# Minibinder design against an Fe2OG dioxygenase domain-containing protein

The starting design was an 89-residue helical minibinder that laid its N-terminus and first helix across the target, an Fe2OG dioxygenase domain-containing protein from Pentapetalae. All structures and binding effects here were computed, not measured.

Target: MAGTQEAEVLLSKRVQEMVLDGEEPPALYICRHGEDTDDYSTVSQIPVIDLSLVSPSAASTDISIEELQKLRSALSSWGCFQAIGHGISSSFLHEMRKVAKEFFKQPVAEKKKIAKTVEEFEGYGADPVPEEGQPLDWSDRLVLEVHPPDNKNYNLWPEKPESFREILEDYTKKIKMVAEVTSEVFAKSLNLDHNCFLDELGDQATITARFNYYSCCQRPDLVLGLKPHSDVSAFTMILQDESGLQIRKDDKWFTVPKNPDALIFILGDYMEIMTNGIFKSPVHRVLSNLQTERISIAMFYNPPEDIEIGPRDDLVNEENPRLFKNVKGYVTTYFQYYQKGQRAIHTAQV

Starting binder: MELSPRSRMQLFILEIHQLRKRYRRLARKIKDKKEKKKLVKKAEEEQVEIAKRAGFDEEELDYFRELLKDIFEKEIDSDLPSSIRAFFS

Predicted structure:
């Protein structure tokens, strides 16, 4: 009771506002104990994949075969990789980061014009209040539906910077093309027909954009920018400006390094289910930093809302027995478990 | 899974948003007024089923009315579905 009312009051104030006021993180944001006993790796082992070597049009050379095998290994172990050769220019990636940063640096009153309510999903603010006992995230975010066109609510799109809408529209088109090529490459890595995942997602796949702003924190040892979770999506394509994203593997956290030319790919629960567990949906989190703010733009590539998802029959055999049942409405199950700080994918296991 | 009244309301809102997106997508393909009316009626029936599954008592509905008050006041020009407003009126 008291924690729910307290969270409601705190979430009426953005983390950016608390930082401007010089505040230390309030108690509901505290989820770490300083000298953390978690193992941290200072050496990034998260694979870099050159998509131009493995795309459908790429020649079948020894180099392209090796890159495809590297990708397959990454998808089955890390559940993520850093993509280069994706076809989006460095100058455009810079423009996308720039307009995102310029939005978050607007005066508070301007950003509040597109504020979400406490319980809504789209708009500027924080995620919906979690179940009691779950920490709040030391960040602010803007969530927008960007594809298909009918899902857009332009009332929630920033007016400033002036170019925000145009740049996001162009980025969405480029990201959709990257997602479609990537879906074909994933199928190729499994020796499947190149359209197998595109047929599942169809031309009705949806894309949600999440812009994250991770303010500096006076006590980064006590908070998280974003609490540990897996994604529900098929996969998520992330553009960042600074390091801070960490992937959980073998009971350790590994930091994705800064690479201004790379898109970070993270597989979601739908992809693990569709591949009968061959590809992994990893738990990941975001740290806070004492001196450095961070932005990211996550583009979630999702199946349509009403689709039933399950393991592909051609990936179920004696060596890979069925690990998941077919699921419908998995997003709502995912949300329920997320609110309790738990993974939902176990509900889909046979 | 047992959820707090707040999380149950969040789940209800999520389901309504997904319903709206699905029916908007389906309506996009229909030009005939009679077929659109049938689709709208089907959407209304499904919204009732979502509300029934939510199982909110009167105290919980009063709580949701207070929470959603901010939505209407802050988003005066919001295209909030009439069914949601009717449910909480």
């Amino acid at each position: 009771m008291a924690g729910t009312q307290e969270a409601e009051v705190l979430l009426s104030k953005r983390v950016q506002e608390m930082v401007l006021d010089g505040e230390e993180p309030p108690a509901l944001y505290i989820c770490r104990h300083g000298e953390d006993t978690d193992d941290y790796s200072t050496v990034s082992q998260i694979p870099v994949i050159d998509l131009s070597l493995v795309s459908p049009s790429a020649a079948s050379t020894d180099i392209s075969i090796e890159e495809l095998q590297k990708l397959r290994s990454a998808l089955s172990s890390w559940g993520c990789f850093q993509a280069i050769g994706h076809g989006i220019s460095s100058s455009f990636l810079h423009e996308m980061r720039k307009v995102a940063k310029e939005f978050f640096k607007q005066p508070v009153a301007e950003k509040k014009k597109i504020a979400k309510t406490v319980e809504e999903f789209e708009g500027y603010g924080a995620d919906p209040v979690p179940e009691e006992g779950q920490p709040l995230d030391w960040s602010d975010r803007l969530v927008l539906e960007v594809h298909p066109p009918d899902n857009k609510n332009y009332n929630l799109w920033p007016e400033k910077p002036e170019s925000f809408r145009e740049i996001l529209e162009d980025y969405t088109k480029k990201i959709k093309m990257v997602a479609e090529v990537t879906s074909e490459v994933f199928a190729k890595s499994l020796n499947l027909d190149h359209n197998c995942f595109l047929d599942e997602l169809g031309d009705q796949a949806t894309i949600t954009a999440r812009f994250n702003y991770y303010s500096c924190c006076q006590r980064p040892d006590l908070v998280l920018g974003l609490k540990p979770h897996s994604d529900v999506s098929a996969f998520t394509m992330i553009l960042q400006d600074e390091s801070g994203l960490q992937i959980r593997k073998d009971d350790k956290w590994f930091t994705v390094p800064k690479n201004p030319d790379a898109l970070i790919f993270i597989l979601g629960d739908y992809m693990e289910i569709m591949t009968n567990g061959i590809f992994k949906s990893p738990v990941h989190r975001v740290l806070s930093n004492l001196q450095t703010e961070r932005i990211s733009i996550a583009m979630f590539y999702n199946p349509p809302e009403d689709i039933e998802i399950g393991p592909r029959d051609d990936l179920v055999n004696e060596e890979n027995p069925r690990l998941f049942k077919n699921v419908k409405g998995y997003v709502t199950t995912y949300f329920q478990y997320y609110q309790k700080g738990q993974r939902a994918i176990h509900t889909a296991q046979v | 899974m047992e959820l707090s009244p707040r999380s149950r309301m969040q789940l209800f809102i999520l389901e309504i948003h997904q319903l709206r997106k699905r029916y908007r997508r389906l309506a996009r393909k229909i030009k005939d007024k009679k077929e659109k009316k049938k689709l709208v009626k089907k959407a209304e029936e499904e919204q009732v089923e979502i509300a029934k599954r939510a199982g909110f008592d009167e105290e919980e509905l009063d709580y949701f009315r207070e929470l959603l008050k901010d939505i209407f006041e802050k988003e005066i020009d919001s295209d909030l579905p009439s069914s949601i407003r009717a449910f909480f009126s």

Binder L11 and L14 sat against the target helix spanning V331 to K340. Further along helix 1, binder K21, R25 and R28 formed salt bridges with target E145, D306 and D150, respectively.

## Round 1: I13Y + Q18L + I71R + S82E

Binder I13 grazed target E119 and F121, Q18 met target V331, I71 met target E120, and S82 had no steady contact. The set was predicted to enhance affinity and became the running best. Y13 rested on target E119, L18 added target E305, and R71 bridged to target E120, plausibly supplying a missing countercharge.

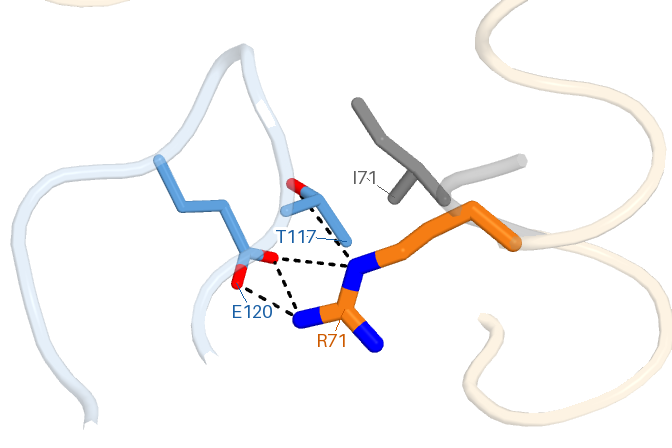
I71→R beside target T117 and E120, with the old side chain gray, the new one orange and target residues blue. Dashes in these pictures mark polar contacts in a single prediction; the discussion ignores those that don't recur across predictions.

## Round 2: R22→K + E44→Q + F72→Y

Only R22 touched the target, at D306. The predicted outcome was a gain of affinity, and all three changes were kept. K22 added a backbone hydrogen bond to target E305, and binder R24 gained one to target N151, either of which may have helped.

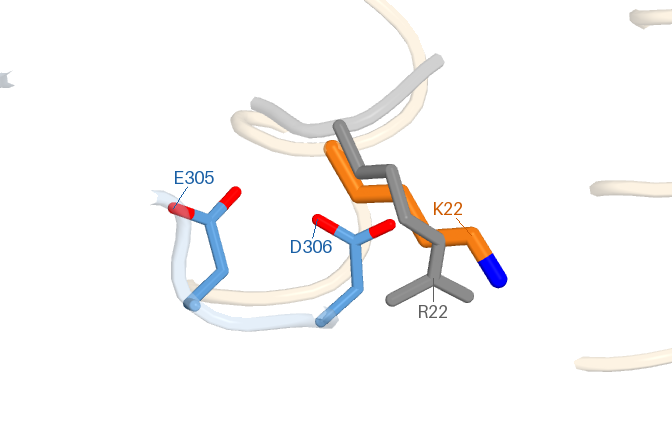
R22→K with target E305 and D306.

## Round 3: S7→P + L14→Y + K21→R + K22→H

S7 hydrogen-bonded to target E131 and Q339, L14 lay against target F121, T332 and F335, and the lysines met target E145, E305 and D306. In this binder, the set reduced predicted binding and was dropped. The pose changed, H22 lost contact, and P7 lacked serine's hydrogen bonds. Proline may also have strained the helix.

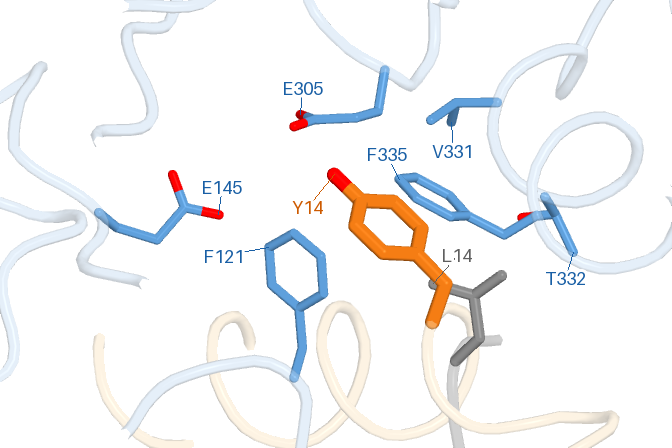
L14→Y among target F121, V331, T332 and F335.

## Round 4: L3→Y + S4→A + Q10→K + E15→L

L3 and S4 met target E131, Q10 touched target P128 and F335, and E15 touched target T332. With these changes, the binder was predicted to bind far less avidly. No reliable placement emerged, perhaps because S4 lost its hydrogen-bonding hydroxyl or lysine suited the nonpolar surroundings poorly.

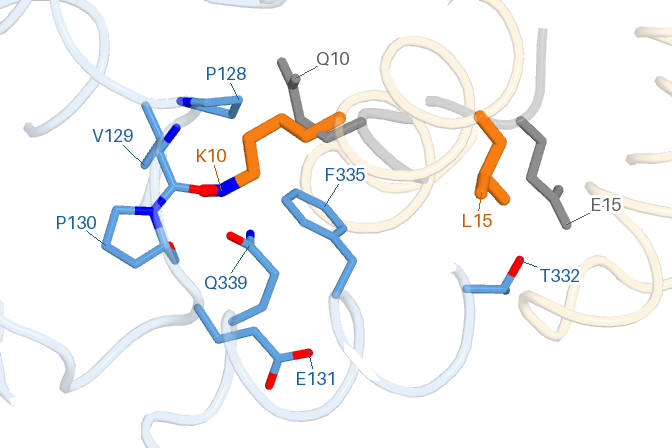
Q10→K + E15→L near target P128, T332 and F335.

## Round 5: R20→M + K42→E + K69→R

None of these binder residues had a steady target contact. The modelled interface was about as stable as before, so the running best stood. The replacements also stayed clear of the target, which probably explains the tolerance.

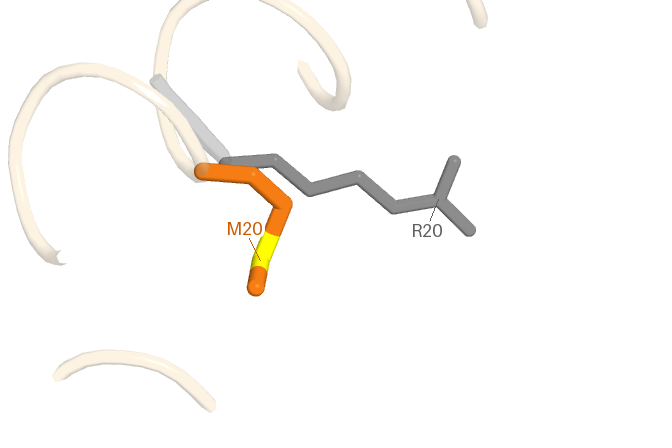
R20→M, with no target residue close enough to draw.

## Round 6: M1→L + S7→T + M9→R + E75→S

M1 touched target Q336, Y337 and K340, S7 hydrogen-bonded to target E131 and Q339, and M9 and E75 lacked steady contacts. The prediction was an improvement on the running best, which this design replaced. L1 kept methionine's partners, and T7 kept the E131 bond while leaning on Q339. Binder Q10 gained hydrogen bonds to target Q339 and the V129 backbone, possibly firming up this end.

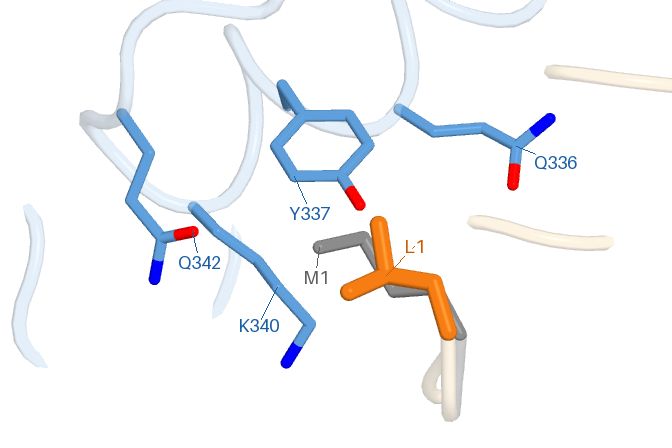
M1→L against target Q336, Y337 and K340.

## Round 7: L3→K + R24→Q + R25→M + R28→E

L3 touched target Q336, R24 and R28 met target D150, and R25 bridged to target D306. The set was predicted to reduce affinity sharply, and its placement was uncertain. Removing three positive charges from an acidic patch was the likely cost.

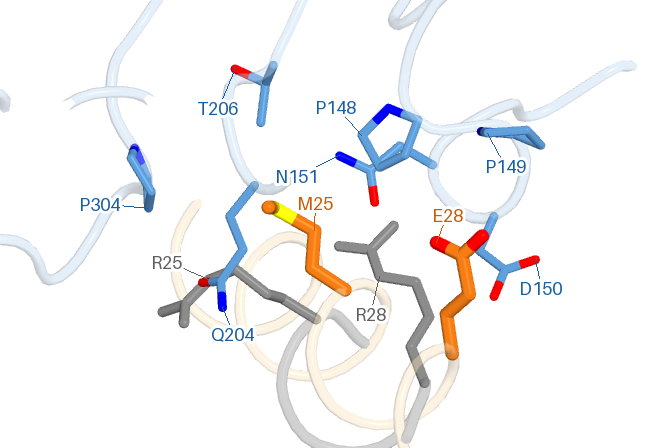
R25→M + R28→E near target D150, Q204 and P304.

## Round 8: T7→K + L18→S + K21→N

T7 bonded to target E131, L18 covered target V331 and E305, and K21 bridged to target E145 and E305. The predicted outcome was a large loss of affinity, with no dependable pose. Giving up a hydroxyl, a nonpolar contact and a charge together probably weakened several anchors.

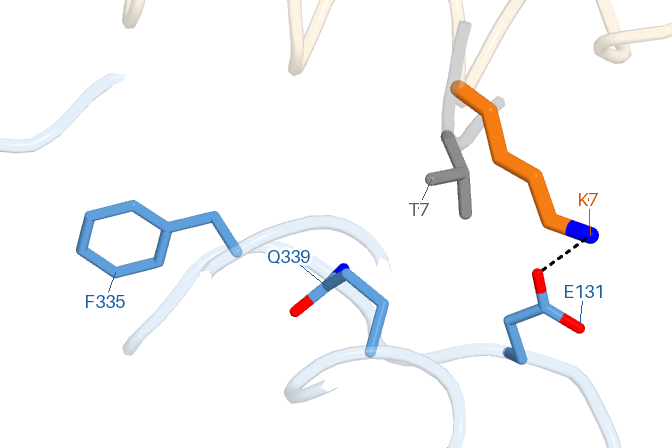
T7→K near target E131, F335 and Q339.

## Round 9: K21→E + R24→Y + R28→N

K21 paired with target E145 and E305, while both arginines met target D150. These changes greatly reduced predicted binding and left the pose unresolved. E21 would face two acidic groups, making repulsion a likely contributor.

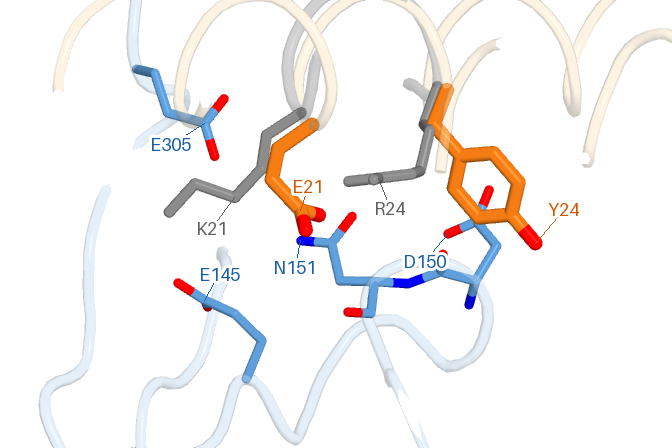
K21→E + R24→Y laid onto the earlier pose, with target E145, D150, N151 and E305.

## Round 10: I16→L + H17→L + A54→L

Only H17 engaged the target, touching E122 and hydrogen-bonding to E145. The changed binder was expected to bind more avidly and became the running best. L17 merely brushed target F121, but binder Y13 now rested on it, and binder R9 and R25 gained salt bridges to target E119 and E305, respectively. The benefit may have been indirect.

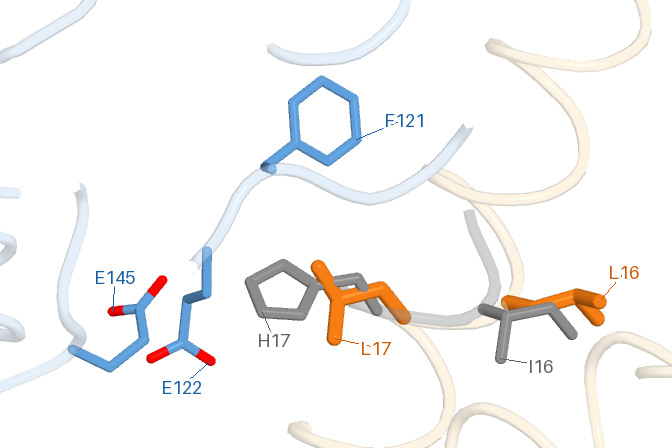
H17→L + I16→L near target F121, E122 and E145.

## Round 11: L1→V + K22→E + F64→L + L67→A

L1 lay against target Q336, Y337 and K340, while K22, F64 and L67 met target D306, E119 and E120, respectively. The modelled interface was much less stable. The smaller side chains at 1, 64 and 67 lost most or all contact, and E22 put like charge beside target D306, each a plausible cost.

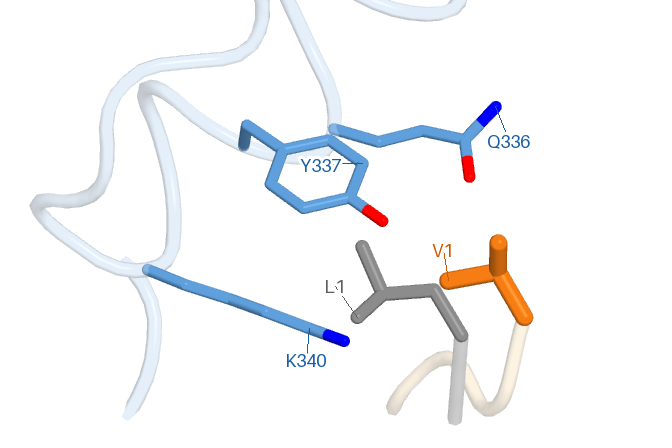
L1→V with target Q336, Y337 and K340.

## Round 12: L1→K + L3→I + L14→A + K22→V

L1 and L3 touched target Q336, L14 lay among target F121, T332 and F335, and K22 met target D306. The prediction was a steep regression from the running best. I3 and V22 stayed in contact, but K1 only grazed target K340 and A14 reached only F121, suggesting a loss of nonpolar packing.

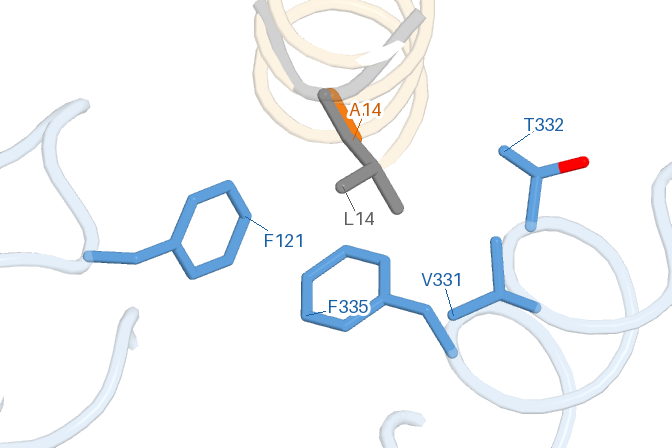
L14→A among target F121, V331, T332 and F335.

## Round 13: L67→I + D70→N + R71→K + Y72→F

L67 and R71 met target E120, R71 also bonded to target A115 and N153, D70 grazed target N155, and Y72 hydrogen-bonded to target E122. The set was predicted to reduce affinity. Only K71 retained even a faint contact, suggesting that these conservative swaps lacked the necessary shape or hydrogen-bonding groups.

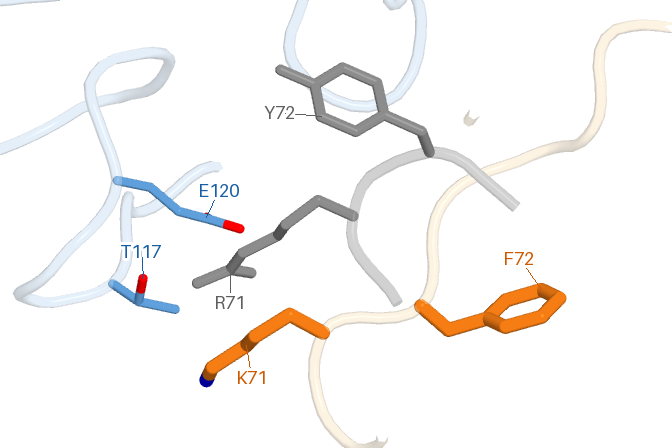
R71→K + Y72→F near target T117 and E120, with the old binder laid onto the new pose.

## Round 14: R24→S + R25→Y + R71→D + K74→R

R24 bonded to the target's D150 backbone, R25 bridged to target E305 and D306, R71 bridged to target E120, and K74 had no steady partner. Predicted affinity fell heavily, and no trustworthy pose remained. Both helices lost positive charge facing acidic residues, the likely cause.

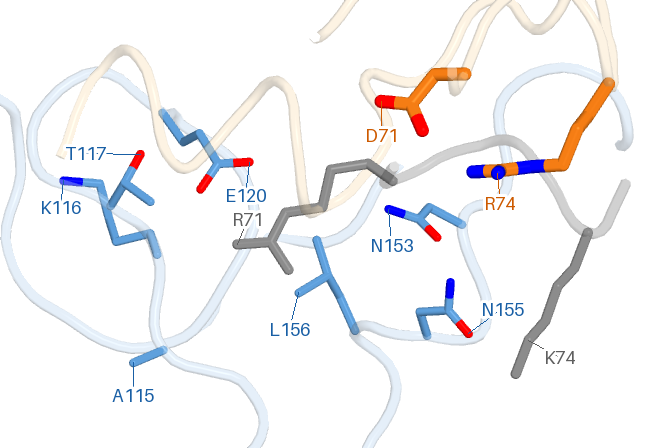
R71→D + K74→R laid onto the earlier pose, near target A115, E120, N153 and L156.

## Round 15: K22→R + R25→D + Y72→W + K74→R

K22 touched target D306, R25 engaged target Q204, E305 and D306, Y72 bonded to target E122, and K74 was free. The combination strongly reduced predicted binding. R22 gained a salt bridge to target D306, apparently too little to offset D25 losing arginine's bridges and W72 losing contact.

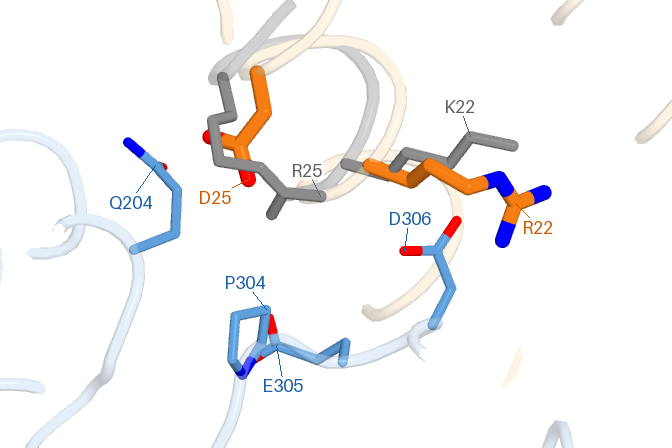
R25→D + K22→R with target Q204, E305 and D306.

## Round 16: L3→A + R25→Y + K74→E

L3 touched target Q336, R25 bridged to target E305 and D306, and K74 lacked steady contact. This variant was expected to bind far less avidly. The pose shifted, A3 kept only faint contacts, and Y25 met only target Q204, again suggesting a need for positive charge there.

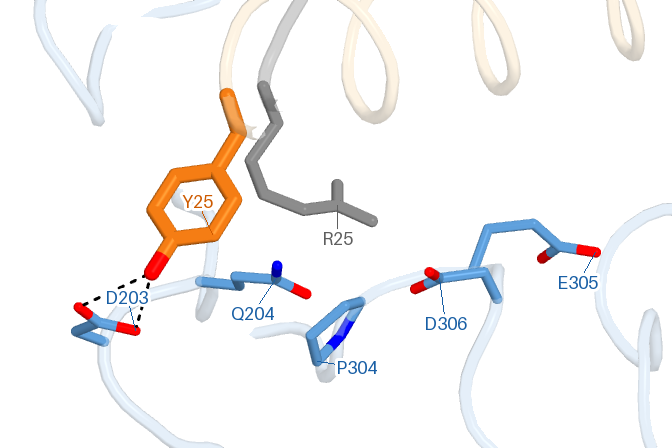
R25→Y near target Q204, E305 and D306.

## Round 17: L11→F + Y63→E + R71→F

L11 lay against target T332 and Q336, Y63 brushed target E119, and R71 paired with target E120. The interface was predicted to be much less stable, with no convincing placement. F11 may have crowded the target helix, while the other changes made helix 3 less complementary to the acidic loop.

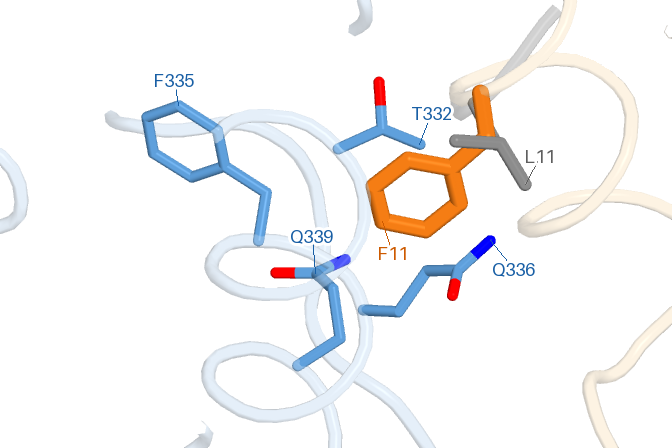
L11→F beside target T332, F335, Q336 and Q339.

## Final design

The overall best came from round 10 and carried the changes of rounds 1, 2, 6 and 10. Its interface was confidently modelled, and its predicted binding was far better than the starting design's.

Final binder: LELSPRTRRQLFYLELLLLRKKYRRLARKIKDKKEKKKLVKKAQEEQVEIAKRLGFDEEELDYFRELLKDRYEKSIDSDLPESIRAFFS

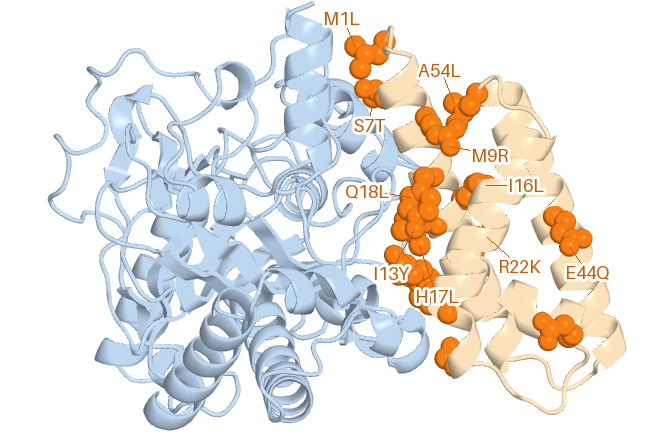
The final complex, with the target pale blue, the binder pale orange and side chains that differ from the start as orange spheres.

## What this target wants

Because changes came in groups, preferences at single positions remain inferences. The predictions favored leucines at binder positions 1, 3, 11, 14 and 18, along the target helix from V331 to K340, with Y13 against target F121. They also favored hydrogen-bonding side chains at binder S4, T7 and Q10, facing target E131, V129 and Q339.

For the target's acidic patches, they favored positive charge: binder K21 at E145, R25 at E305 and D306, R24 and R28 at D150, and R71 at E120. Binder F64, L67 and Y72 completed the contact with target E119, E120 and E122.

The predictions argued against neutralizing or reversing those charges, resizing the interface leucines, or placing proline or lysine at binder position 7.